# Minibinder designs against a CheW-like domain-containing protein from Eubacteriales

Target, CheW-like domain-containing protein: MDQDNQFNAVPEEGVPAPALDAQTVKYLLFCSDNLLFGVSADYVVEIITNHAITKLPLVPNYIRGIINLRGQIIPIVDIRLLLGQPSQSDNCIIILNIEDTLVGILVDTVQKMIDVDTALILPSPSQDTRNLVSGMCSLSEEQTMLVFDCPQILNQP
Starting design: RSFFEEDPELRRLFLERLRRYARENGYDPDDWLEFFRRLLRENDDDDDFANLSDEEFEDQLFRLMDTLAKIQGFDDFIDYLFSQ

The two are predicted to dock like this:
Amino acid sequence: MDQDNQFNAVPEEGVPAPALDAQTVKYLLFCSDNLLFGVSADYVVEIITNHAITKLPLVPNYIRGIINLRGQIIPIVDIRLLLGQPSQSDNCIIILNIEDTLVGILVDTVQKMIDVDTALILPSPSQDTRNLVSGMCSLSEEQTMLVFDCPQILNQP
Amino acid sequence: RSFFEEDPELRRLFLERLRRYARENGYDPDDWLEFFRRLLRENDDDDDFANLSDEEFEDQLFRLMDTLAKIQGFDDFIDYLFSQ
Repeated sequence: MDQDNQFNAVPEEGVPAPALDAQTVKYLLFCSDNLLFGVSADYVVEIITNHAITKLPLVPNYIRGIINLRGQIIPIVDIRLLLGQPSQSDNCIIILNIEDTLVGILVDTVQKMIDVDTALILPSPSQDTRNLVSGMCSLSEEQTMLVFDCPQILNQP
Repeated sequence: RSFFEEDPELRRLFLERLRRYARENGYDPDDWLEFFRRLLRENDDDDDFANLSDEEFEDQLFRLMDTLAKIQGFDDFIDYLFSQ
């Protein structure tokens, strides 16, 4: 049954060699409501835990408030609320730089950095009104990463 | 890029709204800047806001408002800011 000759029958050295390192991008993995998300590390400034968040008046509920980070006032968005998820009391914040604008996002947990071959990212229809998920990538048979679309935090057209 | 850098009338309306909010919370409207310094410092362990000049703090507030408008979209930001 196992005739392993077809692999040797096409010894095409002229096939384009994929430069996987040239196409790989680092992603920070984070979890929200048992979903696994990845954000490109190019957006990530730092991860902050156990920082108090000062509540703001005159904003919608998904604006959790602000923090003062080394003299900069940074608004904190509870992306769990934007994704239609329950809000937890965790204080895990990812500080993002999106087109020279600093914004923090509240997530449930942060995991690790991984290298992702962007050719393996498939389109994913977003179920939220903000389109915060732009794609998906299988990391293993049991784990799929949802690609977080940072520019959509700034309500970009 | 900034909603506030090229629109002095928007800056004036924003400041009027902040003064009104301070008055509604029992502060003298002439002391509105101190009201917001205290409000925004409430959970901050450091006094970084207290070390800013009034001009520096005002600039931080306008940068914050720019960012909030980008997050919410300008129309929703205005609705929340000026709703009654």

The structures and outcomes on this page are computed, not measured, so real binding may turn out differently.

1. Glu42→Lys, Leu64→Asn and Gln72→Met go into the starting design, which serves as the first reference. The result scores below it. Leu64, on helix 3 of the binder, packs against target residues Leu56, Ile66, Ile73 and Pro75. Asn64 keeps only Ile73 and Pro75, though its side chain gains a hydrogen bond to the backbone of Ile73. Met72 spreads over Val59, Pro60, Tyr62 and Ile63, while Lys42 finds no lasting partner. A likely factor is that polar Asn suits this greasy patch less well than Leu, but the three mutations are not separated.

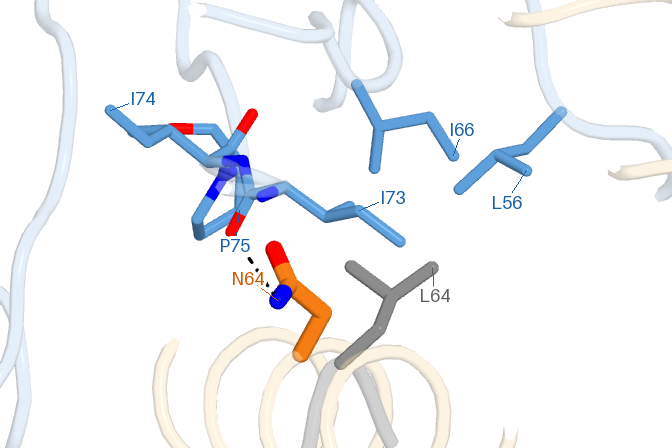
Close-up of Leu64→Asn with target residues Leu56, Ile66, Ile73, Ile74 and Pro75 (old side chain gray, new one orange, target blue). These views use one predicted model apiece and draw its polar contacts as dashes; some don't hold up in repeat predictions, and the text doesn't count them.

2. The next design carries Leu40→Ile, Leu64→Phe and Ile71→Trp, and it scores far below the reference. In the reference, Leu40 on helix 2 touches the target's Ile66, and Leu64 fills its patch as before. Ile71 on helix 3 sits among Ile63, Pro75, Val77 and Val103. The model cannot place the new side chains reliably, so their contacts are unknown. Trp and Phe are much bulkier than the residues they replace and may not fit, but that remains a guess.

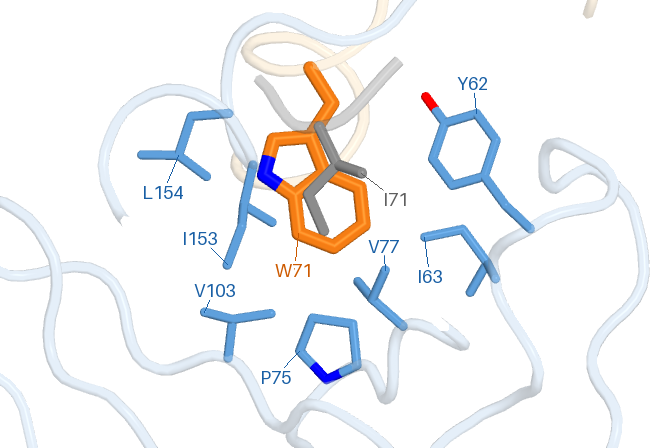
Close-up of Ile71→Trp with target residues Tyr62, Ile63, Pro75, Val77, Val103, Ile153 and Leu154.

3. With Phe36→Trp and Asn43→Gln, the design scores above the reference, and both mutations are carried forward. Phe36, on helix 2, only grazes the target's Pro57, whereas Trp36 packs firmly on it, perhaps because its aromatic surface is larger. Asn43, in the loop after that helix, brushes Ala52, Ile53 and Thr54; Gln43 holds none of them steadily. Next to it, the side chain of Glu42 gains a hydrogen bond to the backbone of the target's Asn68. Which mutation matters more is not resolved.

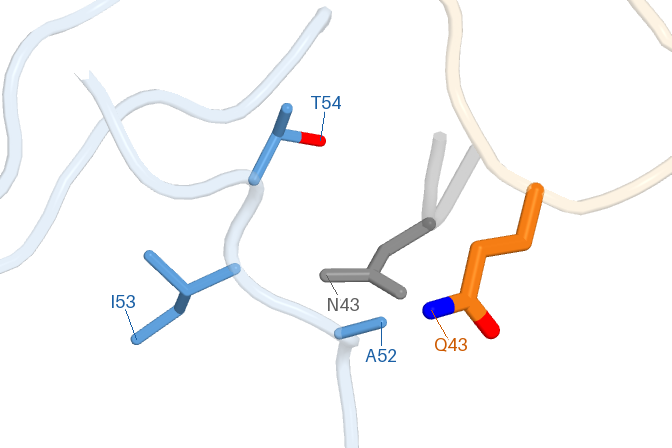
Close-up of Asn43→Gln with target residues Ala52, Ile53 and Thr54.

4. Tyr21→Leu, Phe49→Ile and Tyr80→Trp together score below the new reference. Tyr21, on helix 1, packs on the target's Pro57 and Leu58; Leu21 keeps only Pro57, and it has neither the ring nor the hydroxyl of Tyr, which may be part of the cost. Ile49, in the loop, holds on to Asn68 and Ile73 and adds Gly71. Trp80, on helix 4, gives up Pro60 but gains Leu58, including a hydrogen bond to its backbone. Elsewhere, Glu42 loses its hold on Asn68.

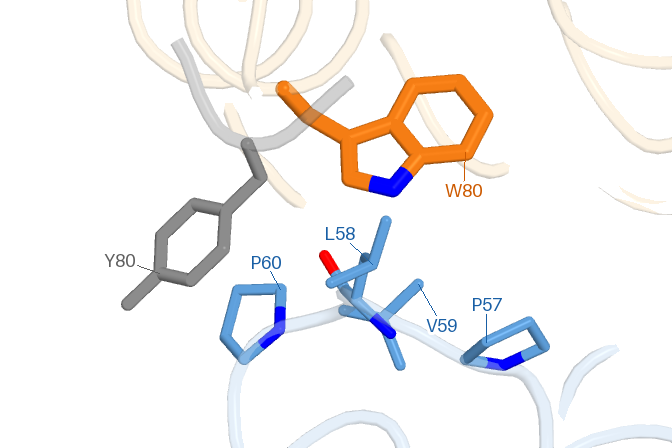
Close-up of Tyr80→Trp with target residues Pro57, Leu58, Val59 and Pro60.

5. Leu39→Lys, Ile71→Tyr and Tyr80→Phe make a design that scores far below the reference. Before the change, Leu39 on helix 2 rests on the target's Pro57, Ile71 sits in its hydrophobic surroundings, and Tyr80 covers Val59 and Pro60. No dependable placement is available for the replacements. Tyr71 brings both bulk and a polar hydroxyl to a greasy site, a plausible source of trouble, but the other two mutations could contribute as well.

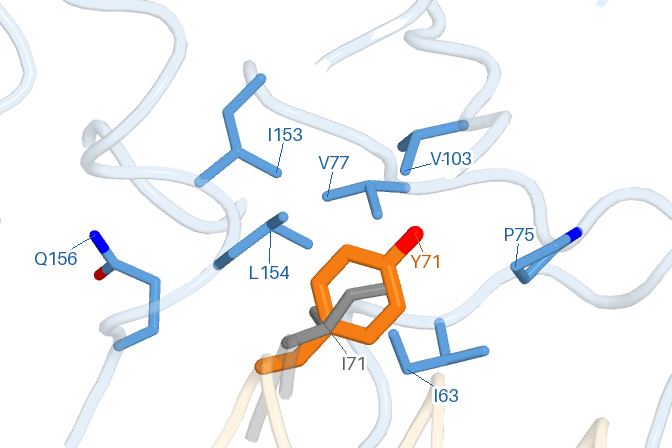
Close-up of Ile71→Tyr with target residues Ile63, Pro75, Val77, Val103, Ile153, Leu154 and Gln156.

6. The pair Tyr21→Leu and Leu68→Phe also scores far below the reference. Leu21 this time keeps the target's Leu58 and loses Pro57. On helix 3, Leu68 packs on Leu56 and Ile63; Phe68 touches both and reaches Val59 and Pro75 too. More contact at position 68 therefore does not mean a better score. The larger ring may crowd its neighbors, and Arg17, Trp36 and Glu42 each lose a contact elsewhere.

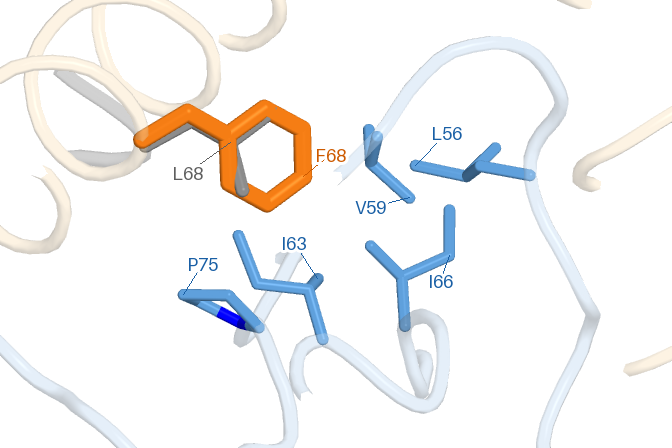
Close-up of Leu68→Phe with target residues Leu56, Val59, Ile63, Ile66 and Pro75.

7. Leu40→Gln, Gly73→Gln and Tyr80→Val come next, and again the design scores far below the reference. Gln40 leaves the target's Ile66 and rests on Thr54 instead. Gln73, in the loop after helix 3, merely grazes Tyr62, much as Gly73 grazes Asn155. Val80 still covers Val59 and Pro60. The visible loss at the mutated sites is Leu40's greasy contact, which polar Gln is poorly suited to replace. Glu42 also lets go of Asn68.

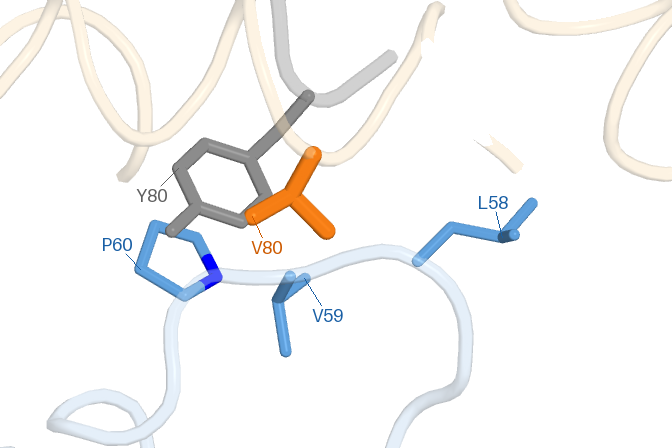
Close-up of Tyr80→Val with target residues Leu58, Val59 and Pro60.

8. Leu40→Ser and Leu68→Glu give a design scoring far below the reference. Both Leu side chains face hydrophobic target residues: Ile66 for Leu40, Leu56 and Ile63 for Leu68. The model offers no reliable position for Ser40 or Glu68. Placing a negative charge beside Leu56 and Ile63 is probably unfavorable, and Ser40 is small and polar where Leu was greasy.

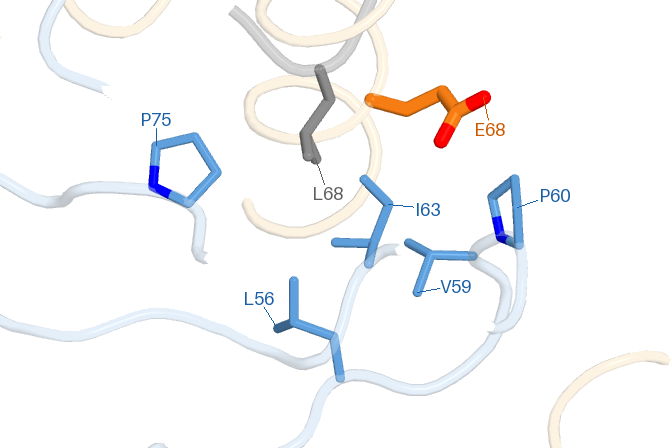
Close-up of Leu68→Glu with target residues Leu56, Val59, Pro60, Ile63 and Pro75.

9. Leu64→Val plus Lys70→Leu scores below the reference. Val64 retains the target's Ile73 but loses Leu56, Ile66 and Pro75, as might be expected of a shorter side chain. Leu70, further along helix 3, still packs on Leu154, though the backbone hydrogen bond between position 70 and Asn155 disappears. Either change could account for the drop.

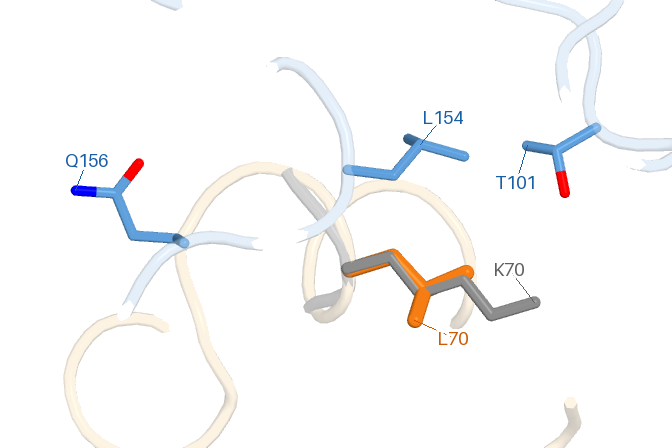
Close-up of Lys70→Leu with target residues Thr101, Leu154 and Gln156.

10. Leu39→Glu and Glu42→Lys leave the design scoring level with the reference, which is kept. Glu39 gives up Pro57, and Lys42 gives up its predecessor's contacts with the target's Asn68; both now just skim Thr54. Asp48, in the loop, gains a hydrogen bond to Asn68, which may compensate in part. This edge of the interface seems to accept charged side chains, at least in this pairing.

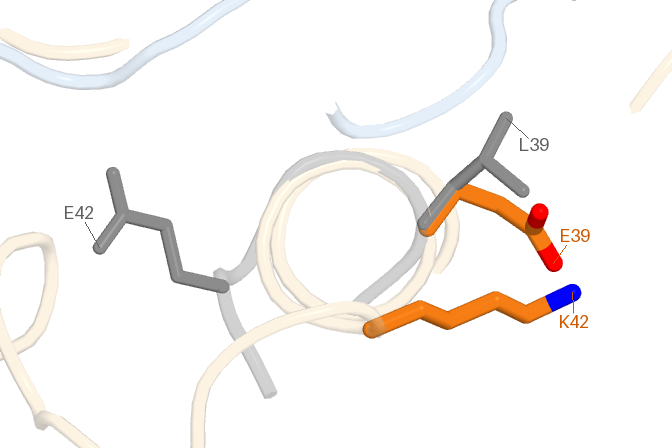
Close-up of Glu42→Lys and Leu39→Glu, with the old binder laid onto the new pose and no target residue close enough to be drawn.

11. In this design, Tyr21→Lys, Phe49→Asn and Ile71→Leu combine, and it scores far below the reference. Leu71 keeps all four hydrophobic neighbors of Ile71 and adds Ile153 and Leu154. Lys21 and Asn49, by contrast, have no steady contact, so Pro57 and Leu58 lose one partner and Asn68 and Ile73 another. The binder also shifts on the target. Replacing two aromatic residues with polar ones is the likelier cause, but Leu71 is not cleared.

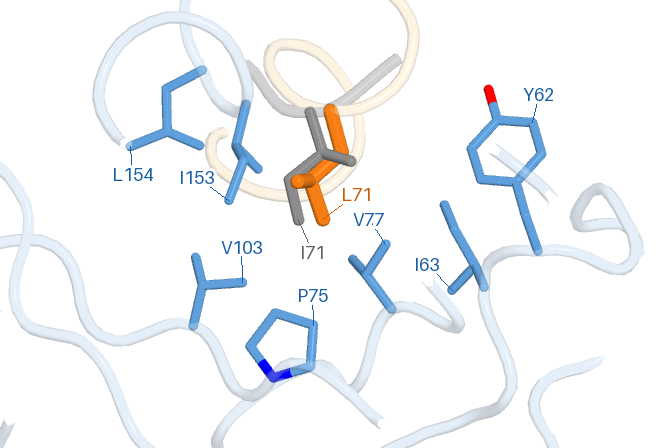
Close-up of Ile71→Leu with target residues Tyr62, Ile63, Pro75, Val77, Val103, Ile153 and Leu154.

12. Trp36→Phe with Tyr80→Trp scores below the reference. Phe36 drops the target's Pro57 and only skims Leu56, consistent with the smaller ring covering less. Trp80 keeps Val59 and Pro60 and adds Leu58. Gln43 gains a hydrogen bond to Thr54, while Glu42 loses Asn68.

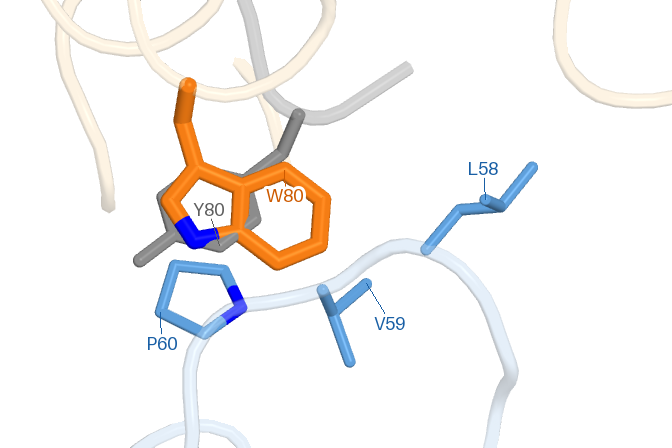
Close-up of Tyr80→Trp with target residues Leu58, Val59 and Pro60.

13. Arg17→Gln and Ile71→Met bring the design far below the reference in score. Gln17, on helix 1, loses Arg17's packing on the target's Leu58. Met71 still touches Ile63, Pro75, Val77 and Val103, but the backbone hydrogen bond from position 71 to Arg130 is gone. These modest losses do not fully explain so large a drop.

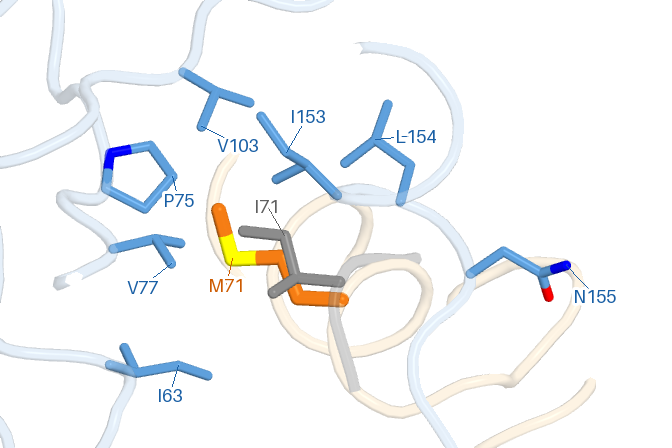
Close-up of Ile71→Met with target residues Ile63, Pro75, Val77, Val103, Ile153, Leu154 and Asn155.

14. A design with Phe49→Met and Leu68→Asn scores far below the reference. Met49 keeps the target's Asn68 and Ile73 and adds Gly71. The binder's new Asn68 retains Ile63 but loses Leu56, and a polar side chain is a doubtful match for that greasy spot. The binder shifts as well, with Arg17, Trp36 and Leu39 all leaving their earlier contacts.

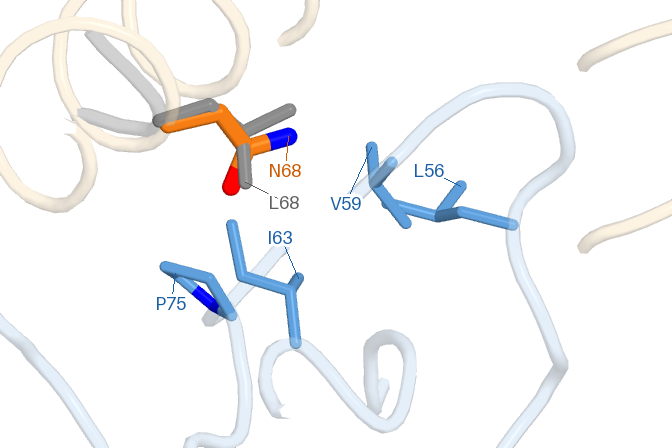
Close-up of Leu68→Asn with target residues Leu56, Val59, Ile63 and Pro75.

15. Leu18→Gln, Phe74→Tyr and Tyr80→Trp produce a design that scores above the reference, so all three are carried forward. Positions 18 and 74 touch nothing on the target before or after, and Trp80 loses Tyr80's packing on Val59 and Pro60. What changes is the binder's placement: Tyr21's side chain now hydrogen-bonds to the backbone of Pro57, Glu24 packs on Leu58, and Asn25 on Pro57. How the mutations cause this shift is not evident from the contacts.

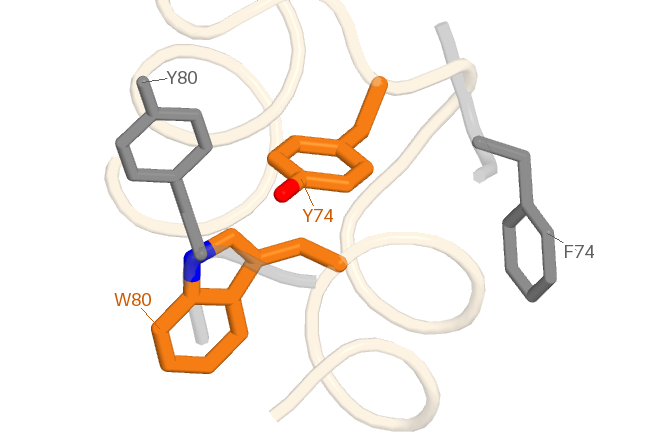
Close-up of Tyr80→Trp and Phe74→Tyr, with the old binder laid onto the new pose and no target residue close enough to be drawn.

16. Phe57→Gln, Arg63→Tyr and Ile71→Phe, added to this newer reference, score far below it. Phe71 keeps Val77 and Val103 and gains Ile153 and Leu154, but loses Ile63 and Pro75, perhaps because its ring is larger and shaped differently. Gln57 has no steady contact, and Tyr63 only grazes Asp100, Thr101 and Leu102. On helix 1, the new contacts of Tyr21, Glu24 and Asn25 vanish.

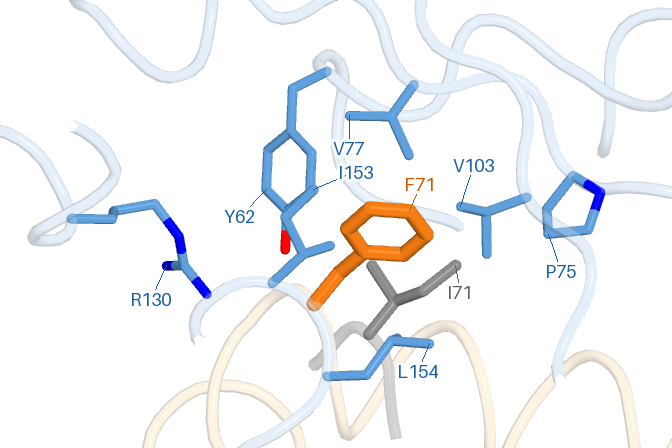
Close-up of Ile71→Phe with target residues Tyr62, Pro75, Val77, Val103, Arg130, Ile153 and Leu154.

The best design overall is number 15, which carries Leu18→Gln, Phe36→Trp, Asn43→Gln, Phe74→Tyr and Tyr80→Trp relative to the start.

Final design: RSFFEEDPELRRLFLERQRRYARENGYDPDDWLEFWRRLLREQDDDDDFANLSDEEFEDQLFRLMDTLAKIQGYDDFIDWLFSQ

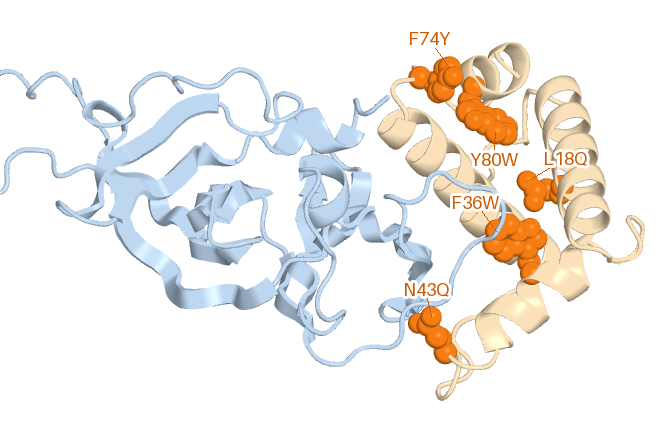
The whole final complex, with the target pale blue, the binder pale orange and the side chains that differ from the start shown as orange spheres.

**What this target wants from a binder**

The predictions favor a greasy helix 3 set against the target's hydrophobic surface. Leu64, Leu68 and Ile71 carry it, and every replacement tried there sits in a design that scores lower, whether polar, larger or similar in size. Ile71 looks especially strict, since even Leu and Met fail to hold the score, though always alongside other mutations. Leu40 on helix 2 follows the same pattern with Ile, Gln and Ser.

Around this core, aromatic residues are favored at 21 and 49, and Trp at 36, again with companion mutations blurring the credit. Gln43 is worth keeping: in the final design its side chain hydrogen-bonds to Thr54 and to the backbones of Ile66 and Asn68. Positions 39 and 42 look more forgiving, since Glu39 with Lys42 holds level, although Lys39 appears in a much weaker design. Position 80 stays open, because Trp occurs in designs on both sides of the reference.

The things to avoid are polar or charged side chains facing the greasy patch, and extra bulk on helix 3. A longer list of contacts is no safe guide either, as Phe68 and Leu71 both show.